Q: The target is a cold-shock protein from Alphaproteobacteria, or possibly one domain of it: MYGKITKFRPDLGYGVISAENGRKYRFAKGQILNSADPLIGEGVDFELVASRPAQIIMMAGSPWTAFGGAR

The starting binder is a nanobody: EVQLVESGGGVVQPGGSLRLSCAASGFTLRYYFMYWYRQAAGIERELIASIDHRGSTLYVDSVKGRFTISRDNSENTMYLQMNSLRAEDTGLYYCARLKENTWDLDLRNFYWGQGTLVTVSS

The predicted pose of the binder on its target:
């Protein structure tokens, strides 16, 4: 499932993902698996486990962008 | 510490095959976007292939259909299977991962291995 980070409190380490399903999910920075700091406006890929985000991957530098794809 | 070690390069004839390995340590490989670059003598490193965190792959046209990325998450290792090799495939092959909090593919933004040499000669 894809979404964007729409809020993040660096001091608290928590933020909000606004997902493609129209819902918002609270996340902790420690749930990000690829060691990237969350940035407001950045895309994420994640799973829902018991209605909570899990397996969060920051999408910056994705292979799609690397090959110059606009799609 | 992040380390990448390429291996499996060698000398082959045109039409031959090689399988390169990229052993990763200091991070869990399957969570990251990973890249293969190559460098022929006298030119800049060029991106040839990539794999995303879901296992989806992209290739430049010059290698598409001949090269295949795969990975073994239990070994924390990425592979490049190279088939139908040509003289123009000769070069030093690198695996790469973007550094933390970098957003573009400037060559300075990657962790690199030392490379493995592939020579395709008749």
């Amino acid at each position: 499932m894809y979404g964007k980070i729409t809020k993040f409190r660096p001091d608290l380490g928590y933020g909000v993902i606004s997902a493609e399903n129209g819902r918002k999910y609270r996340f902790a920075k420690g749930q990000i698996l690829n060691s990237a700091d969350p940035l407001i406006g950045e895309g994420v890929d994640f799973e829902l486990v018991a209605s909570r985000p899990a397996q969060i991957i920051m999408m910056a530098g994705s292979p799609w962008t690397a090959f110059g794809g606009a799609r | 510490e992040v380390q990448l070690v390429e291996s499996g390069g060698g000398v082959v004839q045109p039409g031959g095959s090689l399988r390169l390995s990229c052993a990763a340590s200091g991070f869990t490989l399957r969570y990251y976007f990973m890249y293969w670059y190559r460098q022929a003598a006298g030119i800049e490193r060029e991106l040839i292939a990539s794999i995303d965190h879901r296992g989806s792959t992209l290739y430049v046209d010059s290698v598409k259909g001949r090269f295949t990325i795969s990975r073994d998450n239990s070994e924390n290792t990425m592979y490049l299977q190279m088939n139908s090799l040509r003289a123009e495939d000769t070069g030093l092959y690198y695996c790469a991962r973007l550094k933390e909090n970098t957003w573009d593919l400037d060559l300075r933004n990657f962790y690199w291995g030392q490379g493995t040499l592939v020579t395709v000669s008749s």

Where do they meet?

A: The structures and outcomes here are all computed predictions, and measured binding could differ. Numbering runs sequentially along each chain, with no antibody scheme.

The nanobody's binding loops, CDR1, CDR2 and CDR3, and part of its framework cover a largely nonpolar stretch of the target, running from a loop at Ile57 to Ser62 into a helix at Pro63 to Phe67. They also reach the target's Asp45, on a strand, and its segment from Leu33 to Leu39.

Q: What happens with H53Y and L58V together?

A: Both are in CDR2. His53 hydrogen-bonds to target Asp45 and rests against Ile57 and Met59, while Leu58 touches target Pro63, Trp64 and Phe67. The variant ranks far worse than the start and has no reliable pose. Tyrosine may be too long for the histidine's place, or valine too short to cover the helix, but their effects cannot be separated.

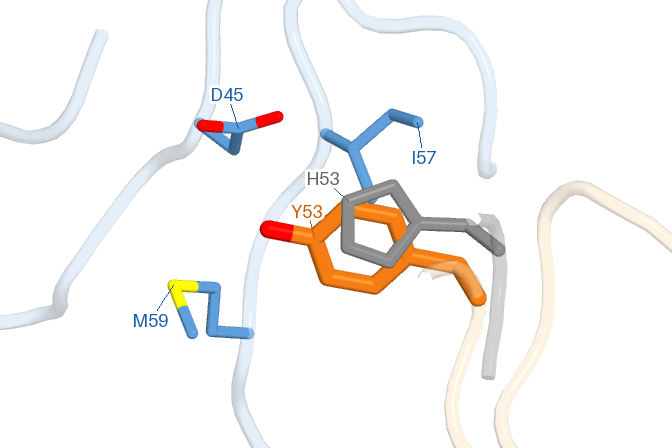
H53Y is shown with the old side chain in gray, the new one in orange, and target Asp45, Ile57 and Met59 in blue. The close-ups each come from a single predicted structure, whose polar contacts are dashed; the discussion ignores those that don't recur across predictions.

Q: What about Y31L with H53N?

A: Tyr31 in CDR1 leans on target Leu33, and His53 is the partner of target Asp45. The predicted loss is large, and the binder's placement is uncertain. Asparagine can hydrogen-bond but lacks a ring to lay against nonpolar neighbors, which may matter, though Y31L could also contribute.

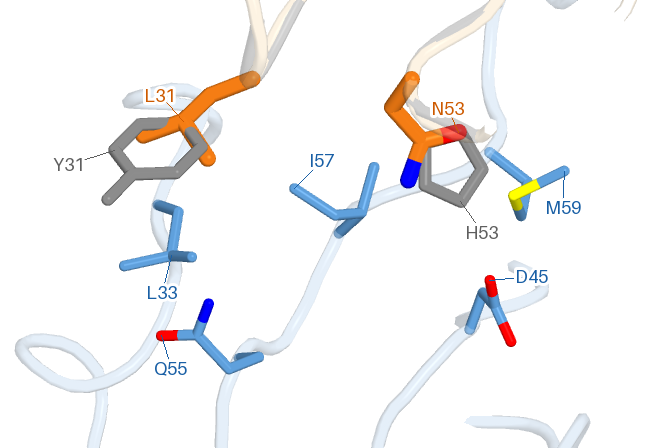
H53N and Y31L are laid onto the earlier design's pose, beside target Leu33, Asp45, Gln55, Ile57 and Met59.

Q: And Y35V alone?

A: Tyr35 in CDR1 hydrogen-bonds to the backbone of target Gly61. Valine is predicted to weaken binding. No dependable pose emerges, but a short side chain without a hydroxyl presumably gives up that bond.

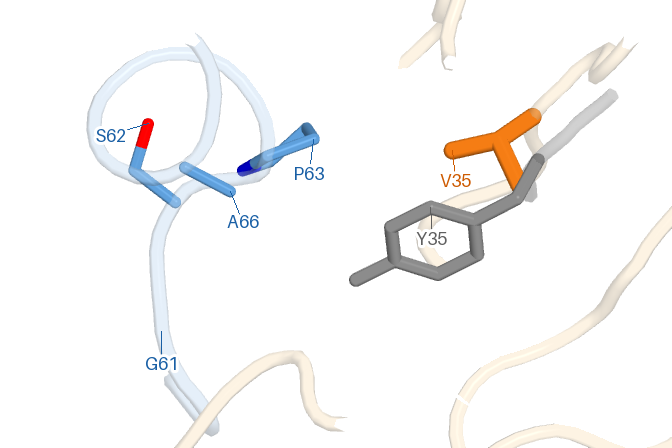
Y35V appears with target Gly61, Ser62, Pro63 and Ala66.

Q: How do F33L and L58R fare?

A: Phe33 in CDR1 lies across target Met59, Gly61, Ser62 and Pro63, and Leu58 meets the target helix. This pair ranks much worse, with no trustworthy geometry to inspect. Leucine may be a poor substitute for a flat ring, although the arginine could share the blame.

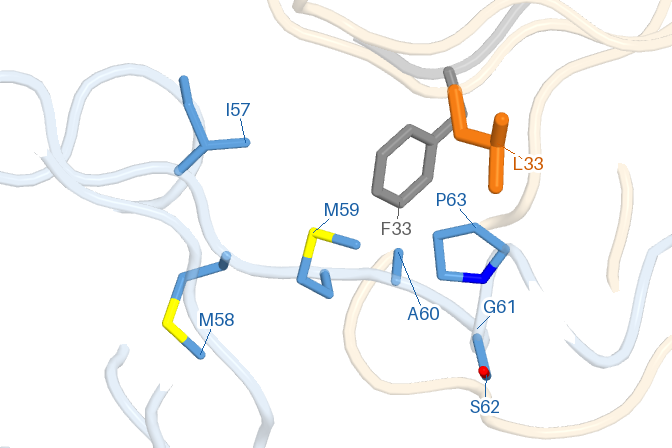
F33L is shown against the target stretch from Ile57 to Pro63.

Q: What do Y32R and W103T do?

A: Tyr32 in CDR1 touches target Asn34 and hydrogen-bonds to Ser35, while Trp103 in CDR3 rests on target Leu39 and Ala60. The ranking is essentially unchanged, so the start remains the current lead. Arg32 still touches target Asn34 and bonds to its backbone. Thr103 only grazes the target, and binder Leu58 loses target Trp64. Either gains offset losses, or neither aromatic residue contributes much.

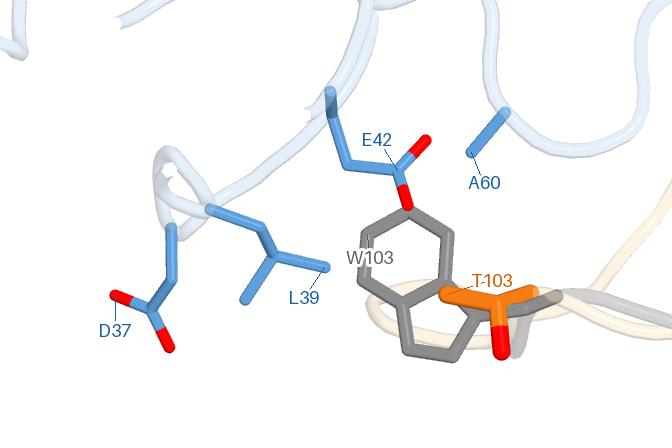
W103T is shown near target Asp37, Leu39, Glu42 and Ala60.

Q: What about H53I by itself?

A: It replaces the histidine that meets target Asp45, Ile57 and Met59. Binding is predicted to weaken sharply, and the pose is unresolved. Isoleucine cannot hydrogen-bond to a carboxylate through its side chain, so nonpolar contact alone seems insufficient. The tyrosine and asparagine variants, though paired with other changes, fit a need for histidine's shape as well as its polarity.

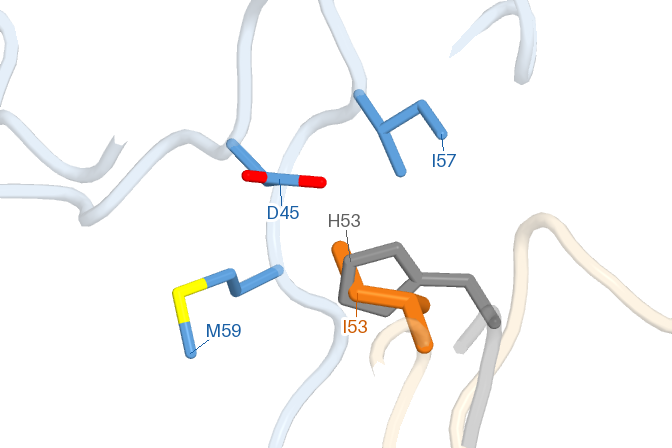
H53I appears beside target Asp45, Ile57 and Met59.

Q: Suppose F33Y comes with Y35T?

A: Phe33 covers the target's turn from loop into helix, and Tyr35 bonds to target Gly61 there. The result is a large predicted loss, without a credible pose. Threonine's hydroxyl probably falls short of the backbone, while the added hydroxyl at position 33 may not fit.

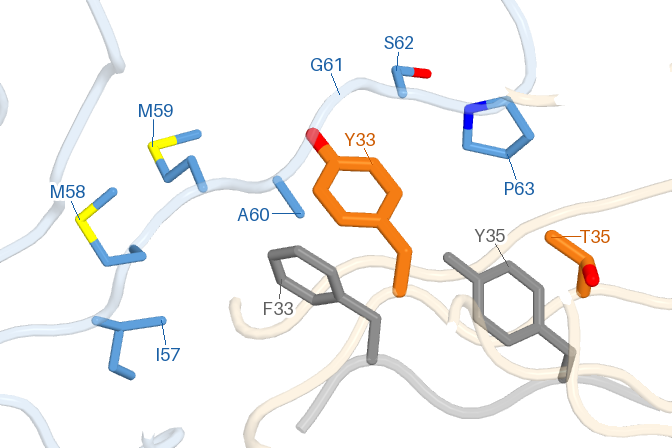
F33Y and Y35T are drawn with target Ile57 through Pro63.

Q: And F33Y with Tyr35 left in place?

A: Now the only difference is a hydroxyl on the ring that touches target Met59 and Gly61 through Pro63. This too ranks far worse and cannot be placed reliably, so F33Y is enough for a large loss. The site may lack room for the hydroxyl, or bury it without a partner.

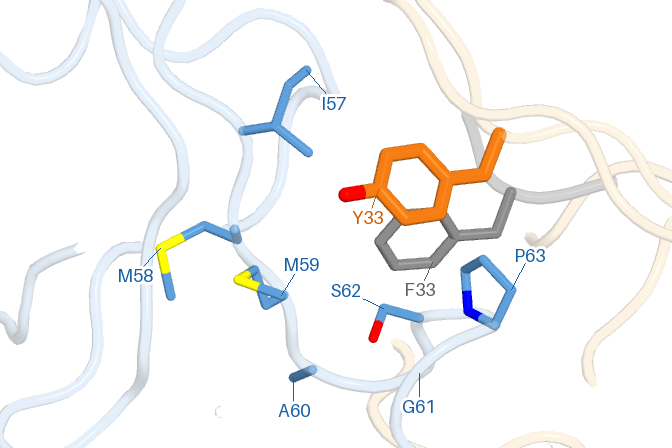
F33Y is drawn with target Ile57 through Pro63.

Q: How about F33I with Y35S?

A: These replace both the ring over the target loop and the tyrosine bonded to target Gly61. Predicted binding is much weaker, and the arrangement is again uncertain. The smaller side chains plausibly leave the loop uncovered and its backbone out of reach.

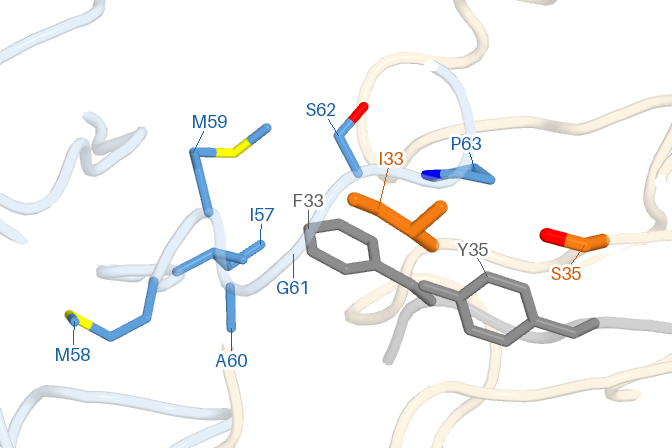
F33I and Y35S appear alongside target Ile57 through Pro63.

Q: What does N101V do in CDR3?

A: Asn101 sits against target Asp37, hydrogen-bonding to its side chain and backbone. The variant ranks better and becomes the current lead. Val101 instead nestles among target Asn34, Ser35, Met58 and Ala60. Binder Thr102 gains a backbone-to-backbone hydrogen bond with target Gly61, and Trp103 leaves target Leu39, bonding to Glu42 and touching Thr65. Binder Tyr32 loses its bond to target Ser35.

A small nonpolar side chain seems to let CDR3 settle more favorably, outweighing the hydrogen bonds it gives up.

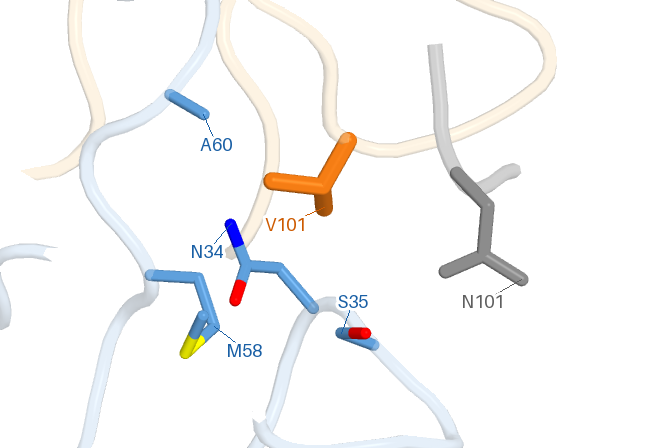
N101V is shown with the old binder laid onto the new pose, near target Asn34, Ser35, Met58 and Ala60.

Q: With Val101 carried forward, what about S50F?

A: Ser50 in CDR2 touches target Pro63. Phenylalanine here ranks worse. It reaches target Ser62, Pro63 and Phe67, but binder Phe33 and Asp52 both lose Pro63, and Phe33 also loses target Ile57. The new ring appears to make its contacts by displacing its neighbors.

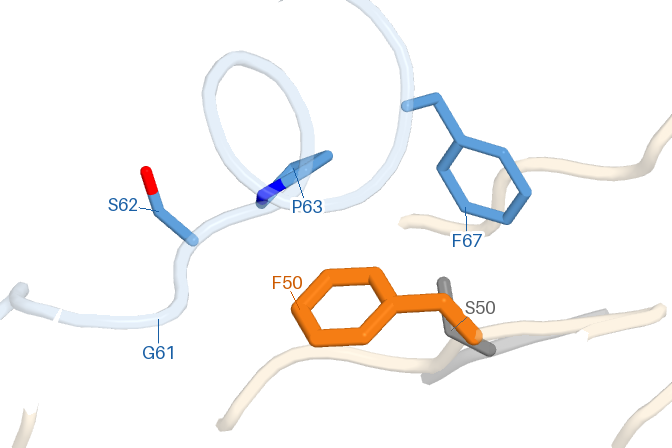
S50F is shown with target Gly61, Ser62, Pro63 and Phe67.

Q: And W103N?

A: In the current lead, Trp103 bonds to target Glu42 and lies against Met59, Ala60 and Thr65. The change is predicted to strengthen binding and is kept. Asn103 retains target Ala60 and Thr65 and hydrogen-bonds to the backbone of Gly61. Glycine leaves its backbone accessible, and a compact amide may suit that surface better than a bulky ring.

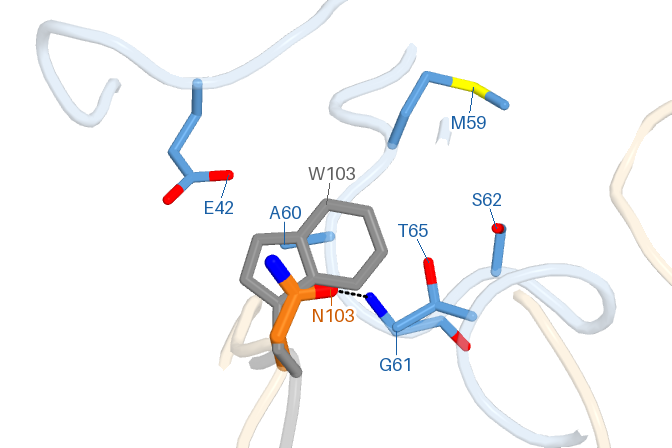
W103N appears with target Glu42, Met59 through Ser62, and Thr65.

Q: What follows from F33M with N103M?

A: Phe33 now spans target Ile57 and Met59 through Pro63, and Asn103 has its bond to target Gly61. The variant ranks far below the current lead. The pose shifts, leaving Met33 with only target Pro63 and Met103 just brushing target Ser62. Binder Tyr35 loses its bond to target Gly61, and binder Glu100 approaches the like-charged target Asp37. Losing the ring, the amide or both may unseat the binder.

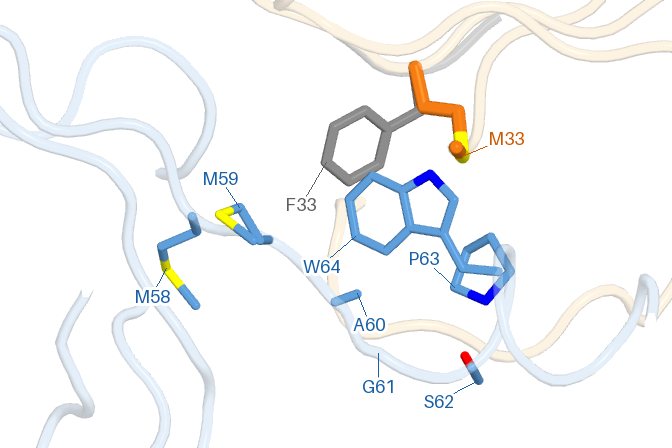
F33M is shown beside target Met58 through Trp64.

Q: How does R54Y compare?

A: Arg54 in CDR2 forms a salt bridge with target Asp45. Replacing it brings a large predicted loss. Tyr54 still touches that aspartate and hydrogen-bonds to it, which suggests that the positive charge is what counts.

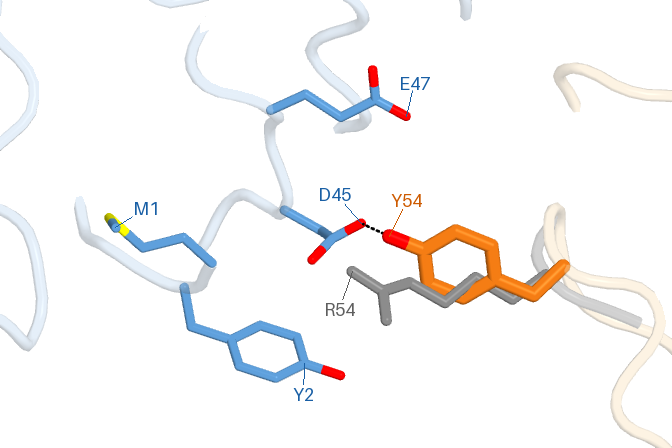
R54Y appears with target Met1, Tyr2, Asp45 and Glu47.

Q: What about D52P in the same loop?

A: Asp52 rests against target Pro63. Proline is predicted to weaken binding, even though it keeps that contact and adds target Trp64. The contacts do not explain the loss, but proline may constrain the CDR2 backbone unfavorably.

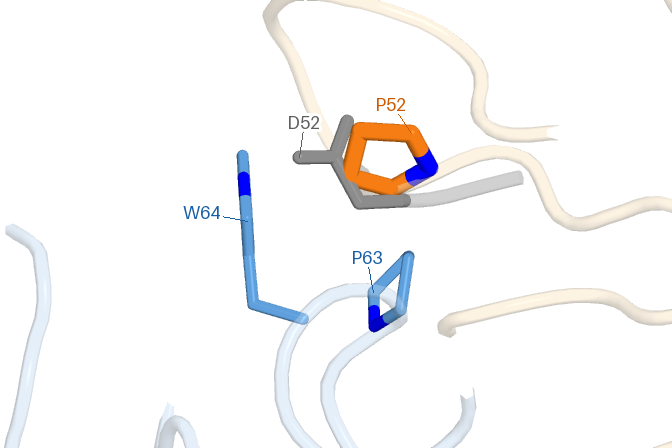
D52P is drawn next to target Pro63 and Trp64.

Q: And Y31H together with L58K?

A: Tyr31 touches target Leu33, and Leu58 lies on target Pro63, Trp64 and Phe67. The pair gives a predicted gain, and both changes join the current lead. His31 and Lys58 touch the same residues as before, so the contacts offer no clear reason, and neither change can take the credit alone. Lysine's long carbon chain can plausibly stand in for leucine while its charged tip stays in water.

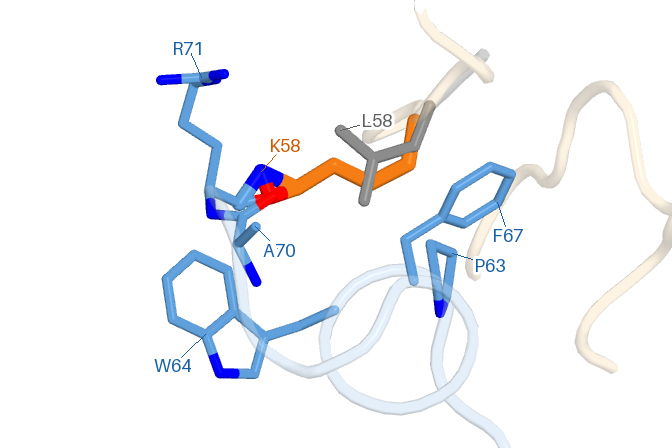
L58K is shown with target Pro63, Trp64, Phe67, Ala70 and Arg71.

Q: Next to it, what does Y59K do?

A: Tyr59 in CDR2 makes only glancing contact with target Phe67. The variant ranks about level with the current lead and is not kept. Lys59 hardly reaches that residue either, so the position seems peripheral.

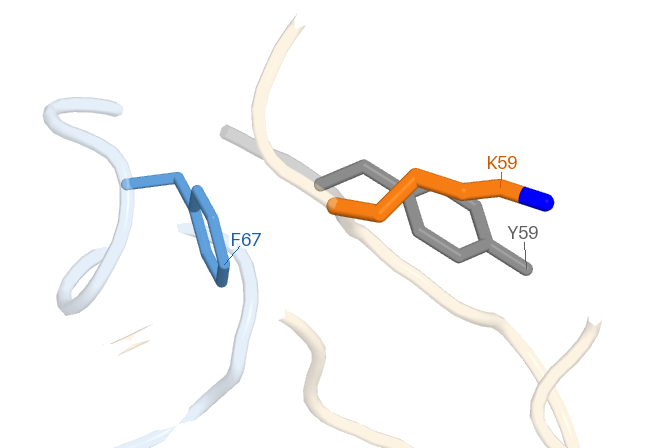
Y59K appears near target Phe67.

Q: What about F33W?

A: Phe33 lies along target Ile57 and Met59 through Pro63. Tryptophan ranks far worse. It keeps only target Gly61, Ser62 and Pro63, and binder Asp52 loses its contact with Pro63. Taken with the other replacements here, this suggests a close fit to phenylalanine that other aromatic or nonpolar residues do not reproduce.

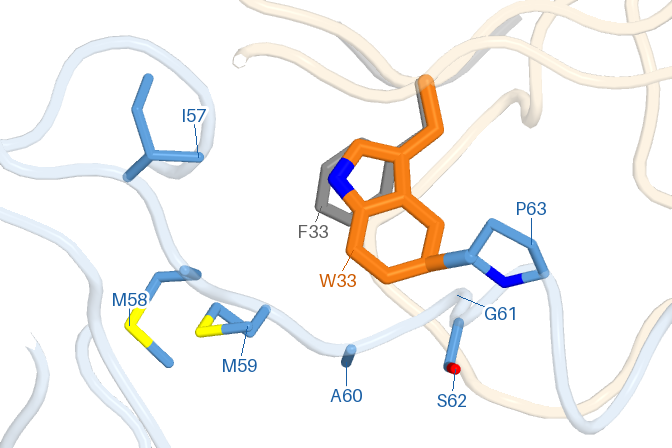
F33W is shown against target Ile57 through Pro63.

Q: Which design ranks best overall?

A: The one carrying Y31H, L58K, N101V and W103N. It ranks far better than the start, and its interface is predicted with confidence.

Its sequence is: EVQLVESGGGVVQPGGSLRLSCAASGFTLRHYFMYWYRQAAGIERELIASIDHRGSTKYVDSVKGRFTISRDNSENTMYLQMNSLRAEDTGLYYCARLKEVTNDLDLRNFYWGQGTLVTVSS

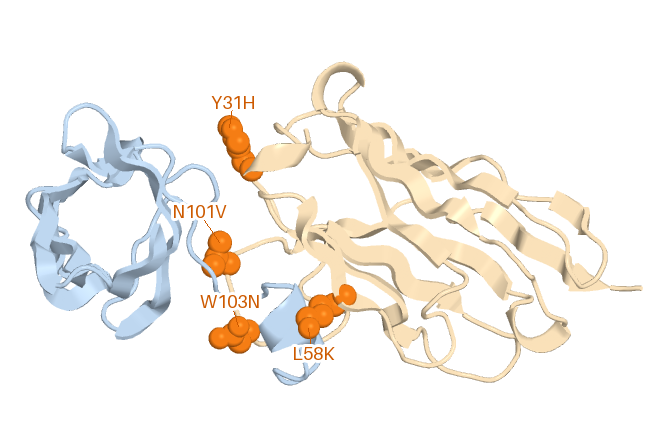
The whole final complex is shown with the target in pale blue, the binder in pale orange, and side chains that differ from the start as orange spheres.

Q: What does this target want from a binder?

A: The predictions favor a close fit along the target's Ile57 to Pro63 stretch, with binder Phe33 lying across it and a small nonpolar valine at 101 beside target Met58 and Ala60. They favor hydrogen bonds to the backbone of target Gly61, supplied by binder Tyr35, the Thr102 backbone and a compact amide at 103. At target Asp45, they favor binder His53 for its polar ring and Arg54 for its charge.

Binder positions 31 and 58 do well as histidine and lysine together, and position 59 appears tolerant. The predictions argue against replacing Phe33 or His53, shortening Tyr35, removing the charge at 54, or putting bulk at 50 or proline at 52, even where the new side chain touches more of the target.